A tyrosine on a loop of the target, a DUF1934 domain-containing protein from Clostridia, marked one edge of the binding site. Beside it lay β-strands rich in methionine and other nonpolar residues, which a 90-residue minibinder met with its helices and a proline-rich loop. The structures and the direction of every binding change came from computation, and none was confirmed by measurement.

Target sequence: MKEIMLKIVGKQYSGDEAEEQMEFVTEGQLYERNGATYLIYEESEFSGFPGCKTSLRLKDDSVRMKRIGRGAGYGMEMEFRKGQRFFGKYETPYGTMDMEVLTNRVENNLSPEGLGDISVDYHVSLEGMAEGRNELHIEVNEANSGK

Starting binder: MSLEERIVDFVERFVKSPPPPSTNSLILAFLLALKAGLSLEEAFKVMEKFSEKYPKYRELFYDLRDKYYRGEIKSPEDFKKAYEEWKRKR

Predicted structure:
Amino acid sequence: MKEIMLKIVGKQYSGDEAEEQMEFVTEGQLYERNGATYLIYEESEFSGFPGCKTSLRLKDDSVRMKRIGRGAGYGMEMEFRKGQRFFGKYETPYGTMDMEVLTNRVENNLSPEGLGDISVDYHVSLEGMAEGRNELHIEVNEANSGK
Amino acid sequence: MSLEERIVDFVERFVKSPPPPSTNSLILAFLLALKAGLSLEEAFKVMEKFSEKYPKYRELFYDLRDKYYRGEIKSPEDFKKAYEEWKRKR
């Protein structure tokens, strides 16, 4: 298990132009299990999901992102694999919405030590209605060990 | 804080967190209002509050609201059709 620093950048698009960009920087952990690389971090007030943990599983040219909340209302799972349509659930305090993700592109540029970056480009819809094209970019660096 | 205000606050805080769930926050506000058990009328009030804070959604909101007042939107399916029509014209 290795301590890491994650920079997570989300972009929302209208046509070819990014309309909104958001950024979250946090400490996390990296480890390998069953031929997969896992990146784990805790959510915060700054990410909007205090008390939740989020994991990224990297295996076989796919990225699976899963957030686990304390009880109901904050769980989410998305799987990104080029050309794949993924059906999941997006939990909120007000109810659970059906989510569909269509992945246009997945790029995994992590070194064998798990450092580097990951990018995904995808379309998402909630309840067949609240749709968008998004890009998720994640930079993975060594943690500042300051001890 | 009212339920309507809490829904607006949730949309503001969480839609922009990576990974983003969608790019249309006004439509998300409507969906959340319905999931919370609000009526169509109440869901339109949630959208109104949201659009007052975020002017870029006002044109869409007024189009949907006018259709609702004319009786063209009586169900979530009618709402979806109205939104799809608006997207095709924009």
């Amino acid at each position: 298990m290795k301590e890491i620093m994650l920079k997570i950048v989300g972009k929302q698009y209208s046509g070819d132009e990014a309309e909104e960009q958001m950024e979250f920087v946090t400490e996390g952990q990296l480890y390998e299990r069953n031929g997969a690389t896992y990146l784990i971090y805790e959510e915060s007030e700054f990410s909007g999901f205090p008390g939740c943990k989020t994991s990224l599983r990297l295996k076989d040219d796919s990225v699976r992102m899963k957030r686990i909340g304390r009880g109901a209302g904050y769980g989410m799972e998305m799987e990104f694999r080029k050309g794949q349509r993924f059906f999941g659930k997006y939990e909120t305090p007000y109810g659970t919405m059906d989510m569909e993700v269509l992945t246009n592109r997945v790029e995994n540029n992590l070194s064998p030590e798990g450092l580097g970056d990951i990018s995904v480009d995808y379309h998402v819809s909630l309840e067949g209605m609240a749709e968008g094209r998004n890009e998720l970019h994640i930079e993975v660096n060594e943690a500042n060990s300051g001890k | 804080m009212s339920l309507e205000e809490r829904i607006v606050d949730f949309v503001e805080r969480f839609v922009k967190s990576p990974p983003p769930p969608s790019t249309n926050s006004l439509i998300l506000a409507f969906l959340l209002a319905l999931k919370a058990g609000l009526s169509l009328e109440e869901a339109f009030k949630v959208m109104e509050k949201f659009s007052e804070k975020y002017p870029k959604y006002r044109e869409l909101f007024y189009d949907l609201r006018d259709k609702y007042y004319r009786g063209e939107i009586k169900s979530p399916e009618d709402f979806k059709k109205a939104y799809e029509e608006w997207k095709r014209k924009r």

The binder's first helix lay against that tyrosine, target Y94, its loop crossed the strands, and its second helix covered target M97 and M129. Each candidate carried one or more swaps in the binder and was compared with the parent sequence, the best design up to that point.

The first candidate combined F10M and F14Y in the first helix, where F10 had rested on target T92, P93 and Y94, and F14 on target F49. The pair was predicted to be neutral. The methionine gave up T92, while the tyrosine kept F49 and reached Y90 and T92, so one side chain may have covered what the other vacated.

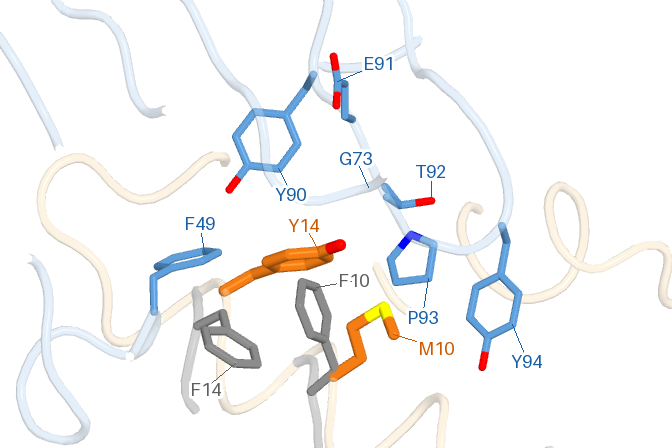
F14Y and F10M near target F49, Y90, T92, P93 and Y94, with old side chains gray, new ones orange and target residues blue. Throughout, dashed lines are the polar contacts of just the one model drawn; some don't hold up in repeat predictions, and the text doesn't count them.

F14M and L32R replaced the ring touching target F49 and a second-helix leucine lying against target T92 and M97. This candidate came out far behind in the prediction. The methionine moved to Y90 and M97, the arginine hydrogen-bonded to T92, and binder R6 and I7 lost contacts with target Y94. A charge in a largely nonpolar patch may have been costly, though the lost ring could also have mattered.

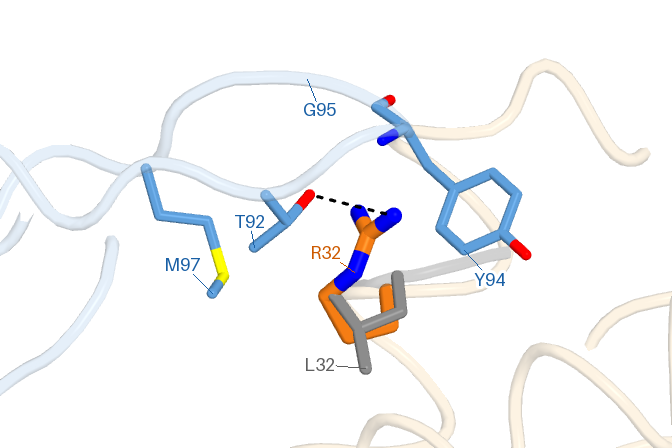
L32R beside target T92, Y94, G95 and M97.

P19L was paired with L31W. The loop proline had nestled among target M65, M76, M78 and L136, and the leucine against target L126, E127, M129 and A130. In the prediction, the candidate drew level with the parent sequence. The new leucine turned to target I8 and the tryptophan kept E127 and M129. Binder P20 took over M65 and M78, perhaps preserving a nonpolar cover for those methionines.

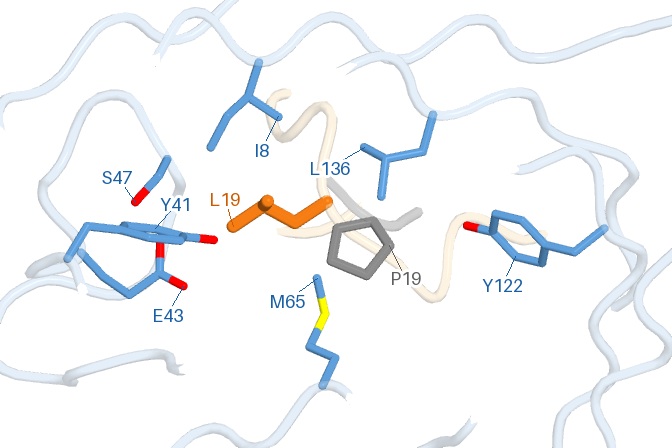
P19L with target I8, M65, Y122 and L136.

F10M returned alongside K80Y, which removed a fifth-helix lysine that touched target M129 and hydrogen-bonded to the backbone of G128. The predicted effect was neutral. The methionine again held target P93 and Y94 without T92, and the tyrosine retained M129 without the hydrogen bond. Neither lost contact appeared essential.

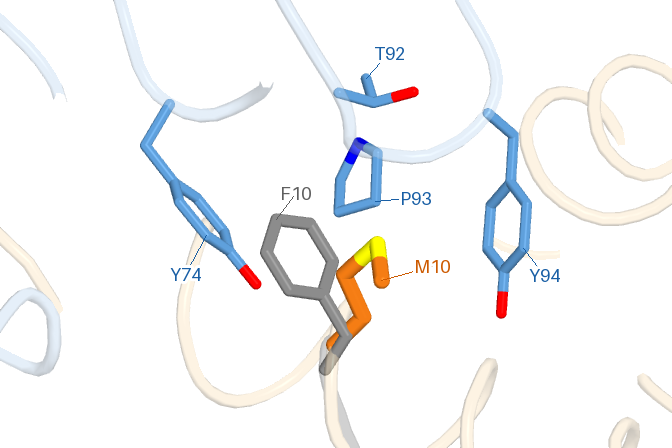
F10M near target Y74, T92, P93 and Y94.

S17A and L31F altered a loop serine that hydrogen-bonded to the backbone of target S47, together with the leucine covering target L126, E127, M129 and A130. Together they were predicted to be deleterious. Alanine still touched target F49 but had no hydroxyl to offer, and phenylalanine exchanged L126 and A130 for M97. Since the larger tryptophan had been tolerated at 31, bulk alone seemed a poor explanation, and either swap could have been responsible.

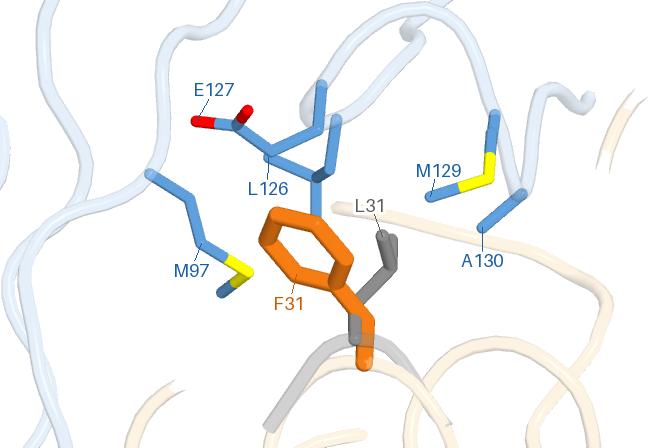
L31F among target M97, L126, E127, M129 and A130.

R6S, made alone, shortened a first-helix residue whose backbone hydrogen-bonded to target Y94. It came out neither ahead nor behind in the prediction. Serine kept that bond and added one from its side chain, suggesting that the long, charged arginine had contributed little.

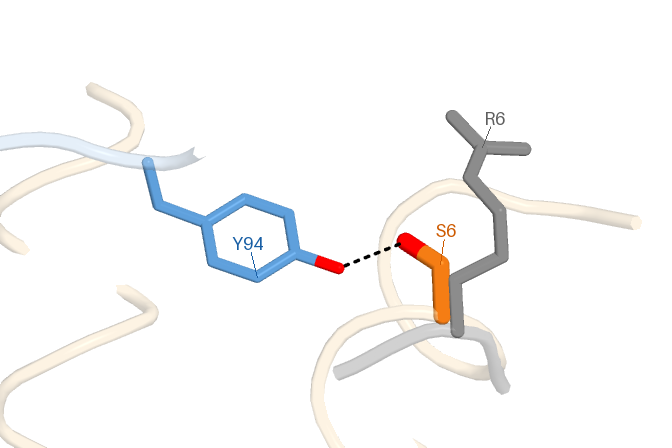
R6S beside target Y94.

E84R reversed the charge of a fifth-helix glutamate close to the likewise negative target E131. The swap was predicted to be neutral. Arginine formed no salt bridge with E131 and only brushed target G128. Water screens exposed charges well, so the original repulsion may have been weak.

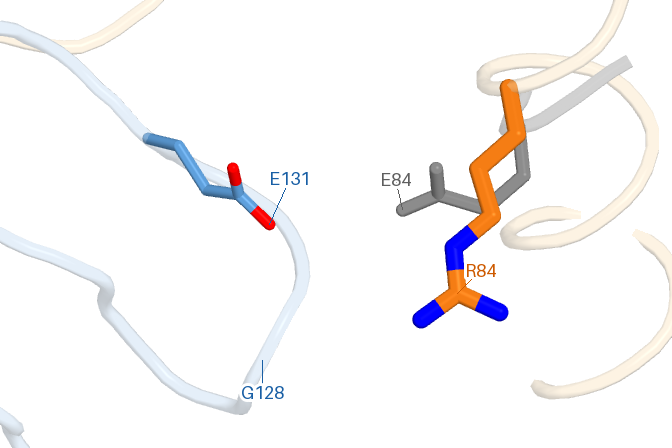
E84R near target G128 and E131.

P18L replaced a loop proline that sat on target I8, G10 and M22. It came out ahead in the prediction and became the parent sequence. Leucine kept I8 and M22 and extended to E23 and F24, while its backbone hydrogen-bonded to target R67. Binder F14 also gained target M97 and L126, although binder S17 lost its bond to target S47. The longer nonpolar side chain probably covered the strands more fully, and release from the proline ring may have let the loop resettle.

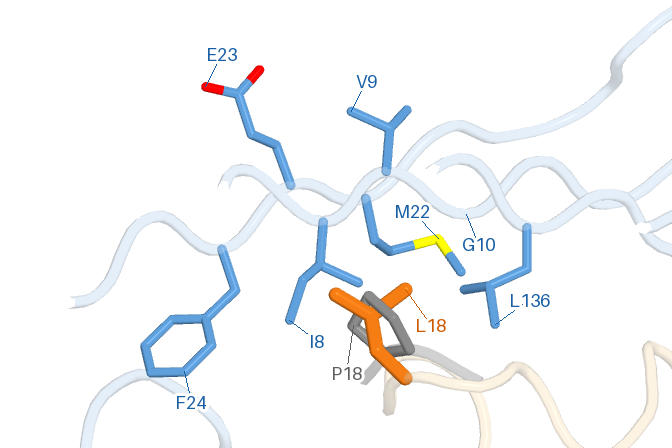
P18L over target I8, G10, M22, E23 and F24.

P19Q then put an amide in place of the proline among target M65, M76, M78 and L136. The prediction placed it behind the parent sequence. Glutamine hydrogen-bonded to target Y41 but kept only M65 of the original group, so the polar contact apparently failed to repay the lost hydrophobic packing.

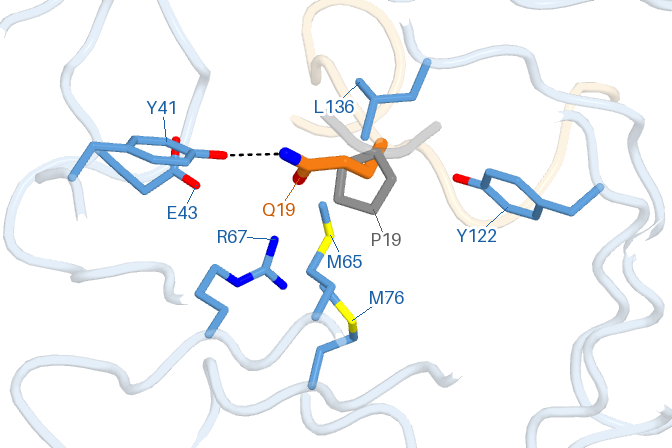
P19Q with target Y41, M65, M76 and L136.

K16S and L31A trimmed a lysine that grazed target E20 and M22 and the leucine now resting on target E127 and M129. The combination was predicted to be deleterious. Serine still skimmed M22 and alanine still reached both of its partners, but binder F14 lost target M97. A methyl group buries less surface than leucine, which may explain the result, though the swaps were not tested separately.

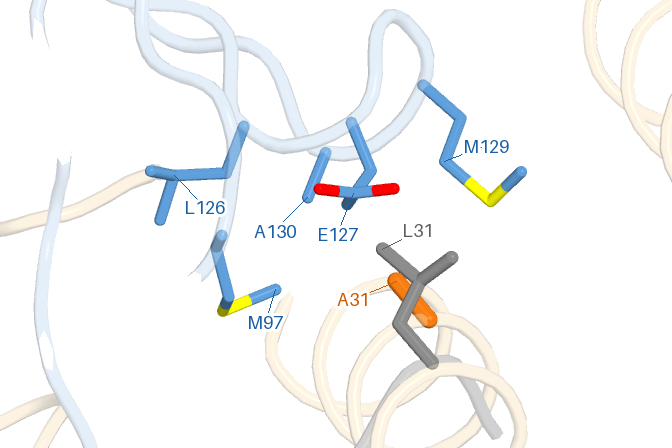
L31A near target M97, E127 and M129.

L28I moved the branch point of a second-helix side chain lying against target M97 and A130. The prediction showed no appreciable change. Isoleucine left M97 and met A130 only lightly, suggesting that close packing here was dispensable.

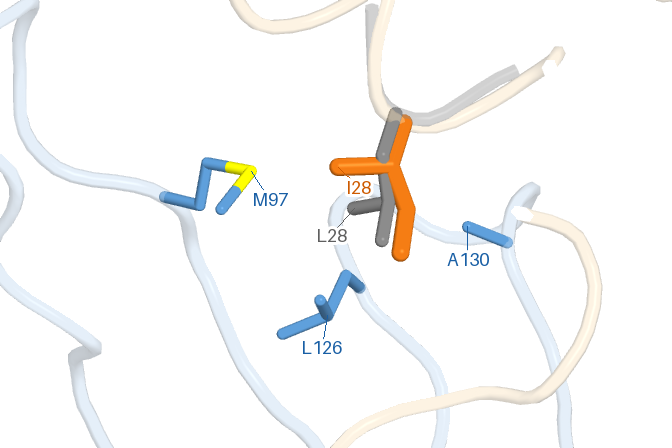
L28I with target M97, L126 and A130.

I7V and P19R changed an isoleucine against target Y94 and the proline in the methionine cluster. This candidate came out behind in the prediction. Valine kept Y94, whereas arginine left the cluster to touch target M22, hydrogen-bond to Y41 and form a salt bridge with E43. The resemblance to P19Q made position 19 the likelier cause, without clearing I7V.

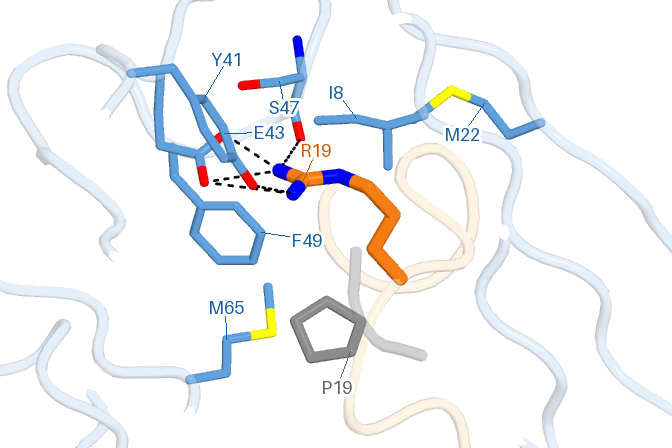
P19R with target M22, Y41, E43 and M65.

R6S reappeared with N24D, the arginine having bonded through its backbone to target Y94 and the loop asparagine having barely reached target E131. The pair was predicted to be beneficial, and both swaps joined P18L in the parent sequence. Serine preserved the backbone bond, while aspartate settled against target A130 and hydrogen-bonded to the backbone of E131. Because R6S alone had been neutral on an earlier parent, N24D was the likelier contributor. A carboxylate is a good acceptor for a backbone NH, which could explain its fit even beside a glutamate.

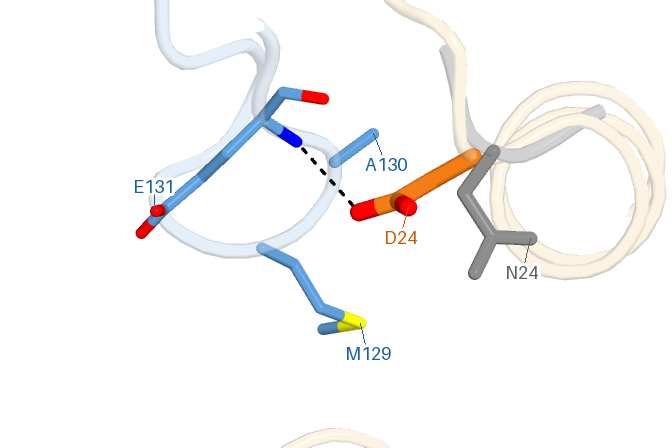
N24D beside target M129, A130 and E131.

P19Q was tried on this parent, where the proline still contacted target M65, M76, M78 and L136. It fell far behind in the prediction. Glutamine hydrogen-bonded to target E43, T54 and R67 and touched M65 and M76, but lost M78 and L136. Those polar partners could otherwise bond with water, so the new bonds may have gained little against the loss of a compact, nonpolar ring.

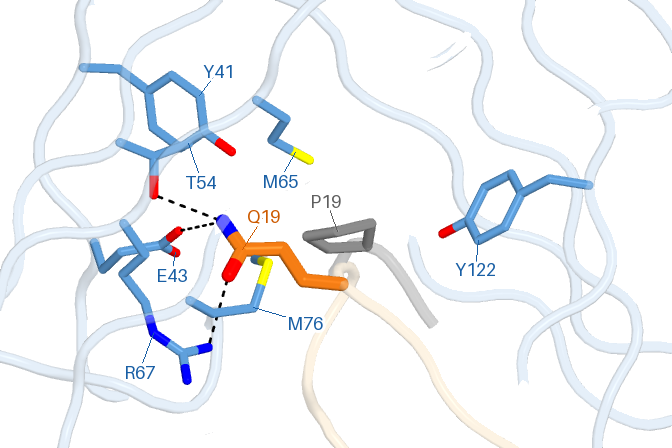
P19Q among target E43, T54, M65, R67 and M76.

T23V exchanged a hydroxyl for a methyl group on a loop residue that lay against target Q12 and shared a main-chain hydrogen bond with E131. The swap was predicted to be strongly deleterious. Valine made only glancing contacts with target Y13, S14, E131 and G132, and binder L18 lost its hold on target E23, F24 and R67. As the side chains are nearly the same size, the hydroxyl had probably helped set the loop's position.

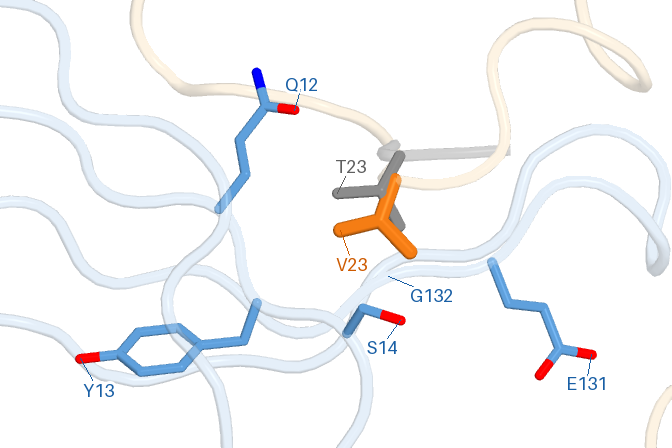
T23V near target Q12, Y13, S14, E131 and G132.

P19Q was next combined with K80R, changing the proline among the methionines and the lysine that met target G128 and M129. The candidate came out far behind in the prediction. Arginine kept those contacts and added a hydrogen bond to the backbone of target E127, while glutamine bonded to target E43 and R67 and again lost M78 and L136. P19Q alone had produced a comparable deficit, which K80R evidently did not repair.

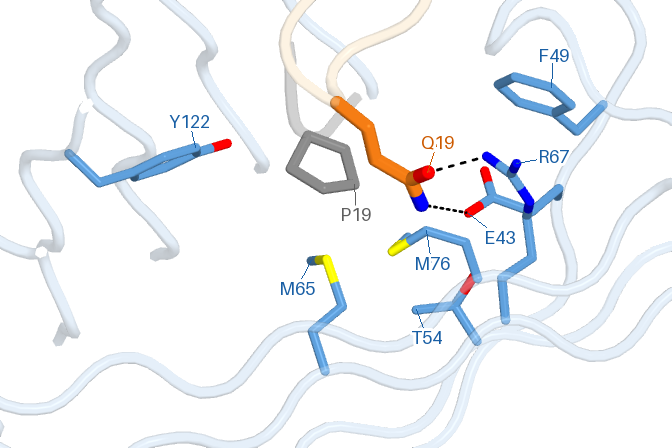
P19Q with target E43, M65, R67 and M76.

F14P replaced the first-helix ring that by now lay against target Y90, M97 and L126. Its predicted effect was strongly deleterious. Proline found no stable partner, and binder V15, L18 and P19 all lost contacts. Besides removing a large hydrophobic surface, the swap probably distorted the helix leading into the loop, since proline has no backbone NH to donate.

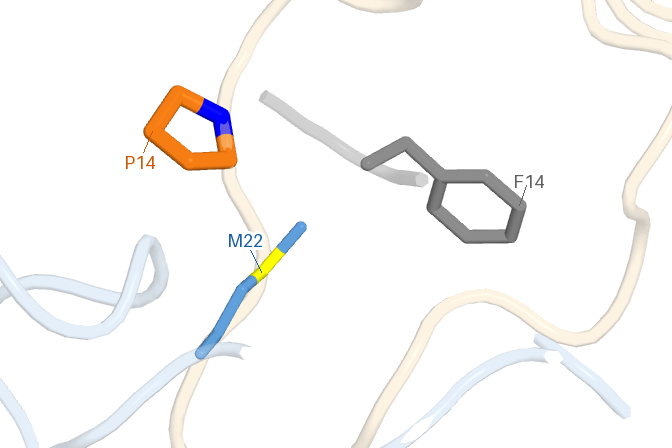
F14P with target M22, the old binder laid onto the new pose.

L18G removed the side chain that spanned target I8, M22, E23 and F24, at a position whose backbone bonded to R67. The prediction put it far behind the parent sequence. Glycine only skimmed target Q12, M22, S47 and F49, and binder P19 lost target M76. The strands were left less covered and the loop was probably more flexible, consistent with an order of leucine, proline, then glycine at this position.

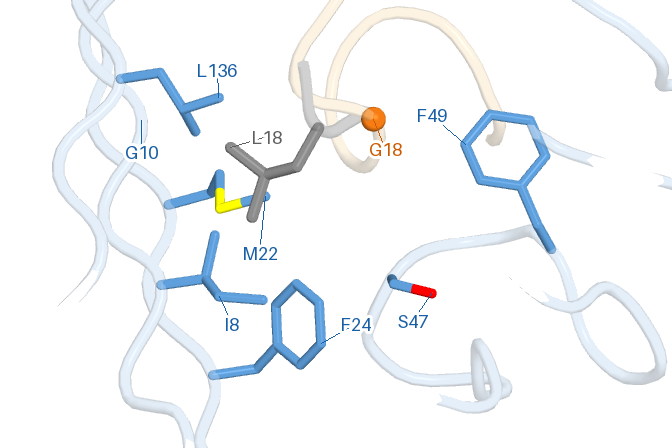
L18G near target I8, M22, F24, S47 and F49.

The best design overall carried R6S, P18L and N24D. It came out far ahead of the starting binder in the prediction, and its interface was modelled with confidence.

Final binder: MSLEESIVDFVERFVKSLPPPSTDSLILAFLLALKAGLSLEEAFKVMEKFSEKYPKYRELFYDLRDKYYRGEIKSPEDFKKAYEEWKRKR

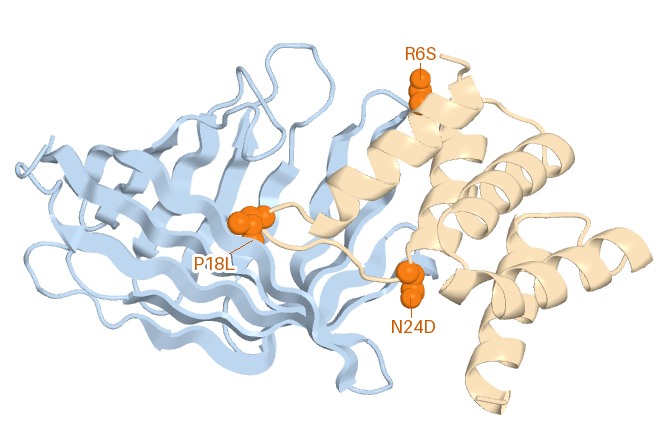
The final complex, with the target pale blue, the binder pale orange and the side chains that differ from the start as orange spheres.

The predictions favored a binder anchored by a loop that was nonpolar at one end and polar at the other. Binder position 18 was best served by leucine over target I8, M22 and F24, and position 19 by proline among target M65, M76, M78 and L136, although leucine was tolerated there in one paired candidate. Further along, threonine at 23 and probably aspartate at 24 suited the backbone of target E131.

In the binder's helices, the predictions supported an aromatic ring at 14 and, less certainly, leucines at 31 and 32 against target M129 and M97. Positions 6, 10, 28, 80 and 84 accepted substitutions with little predicted effect. The changes to avoid were glycine at 18, proline at 14, valine at 23, and glutamine or probably arginine at 19, where added polar contacts did not appear to compensate for lost nonpolar packing.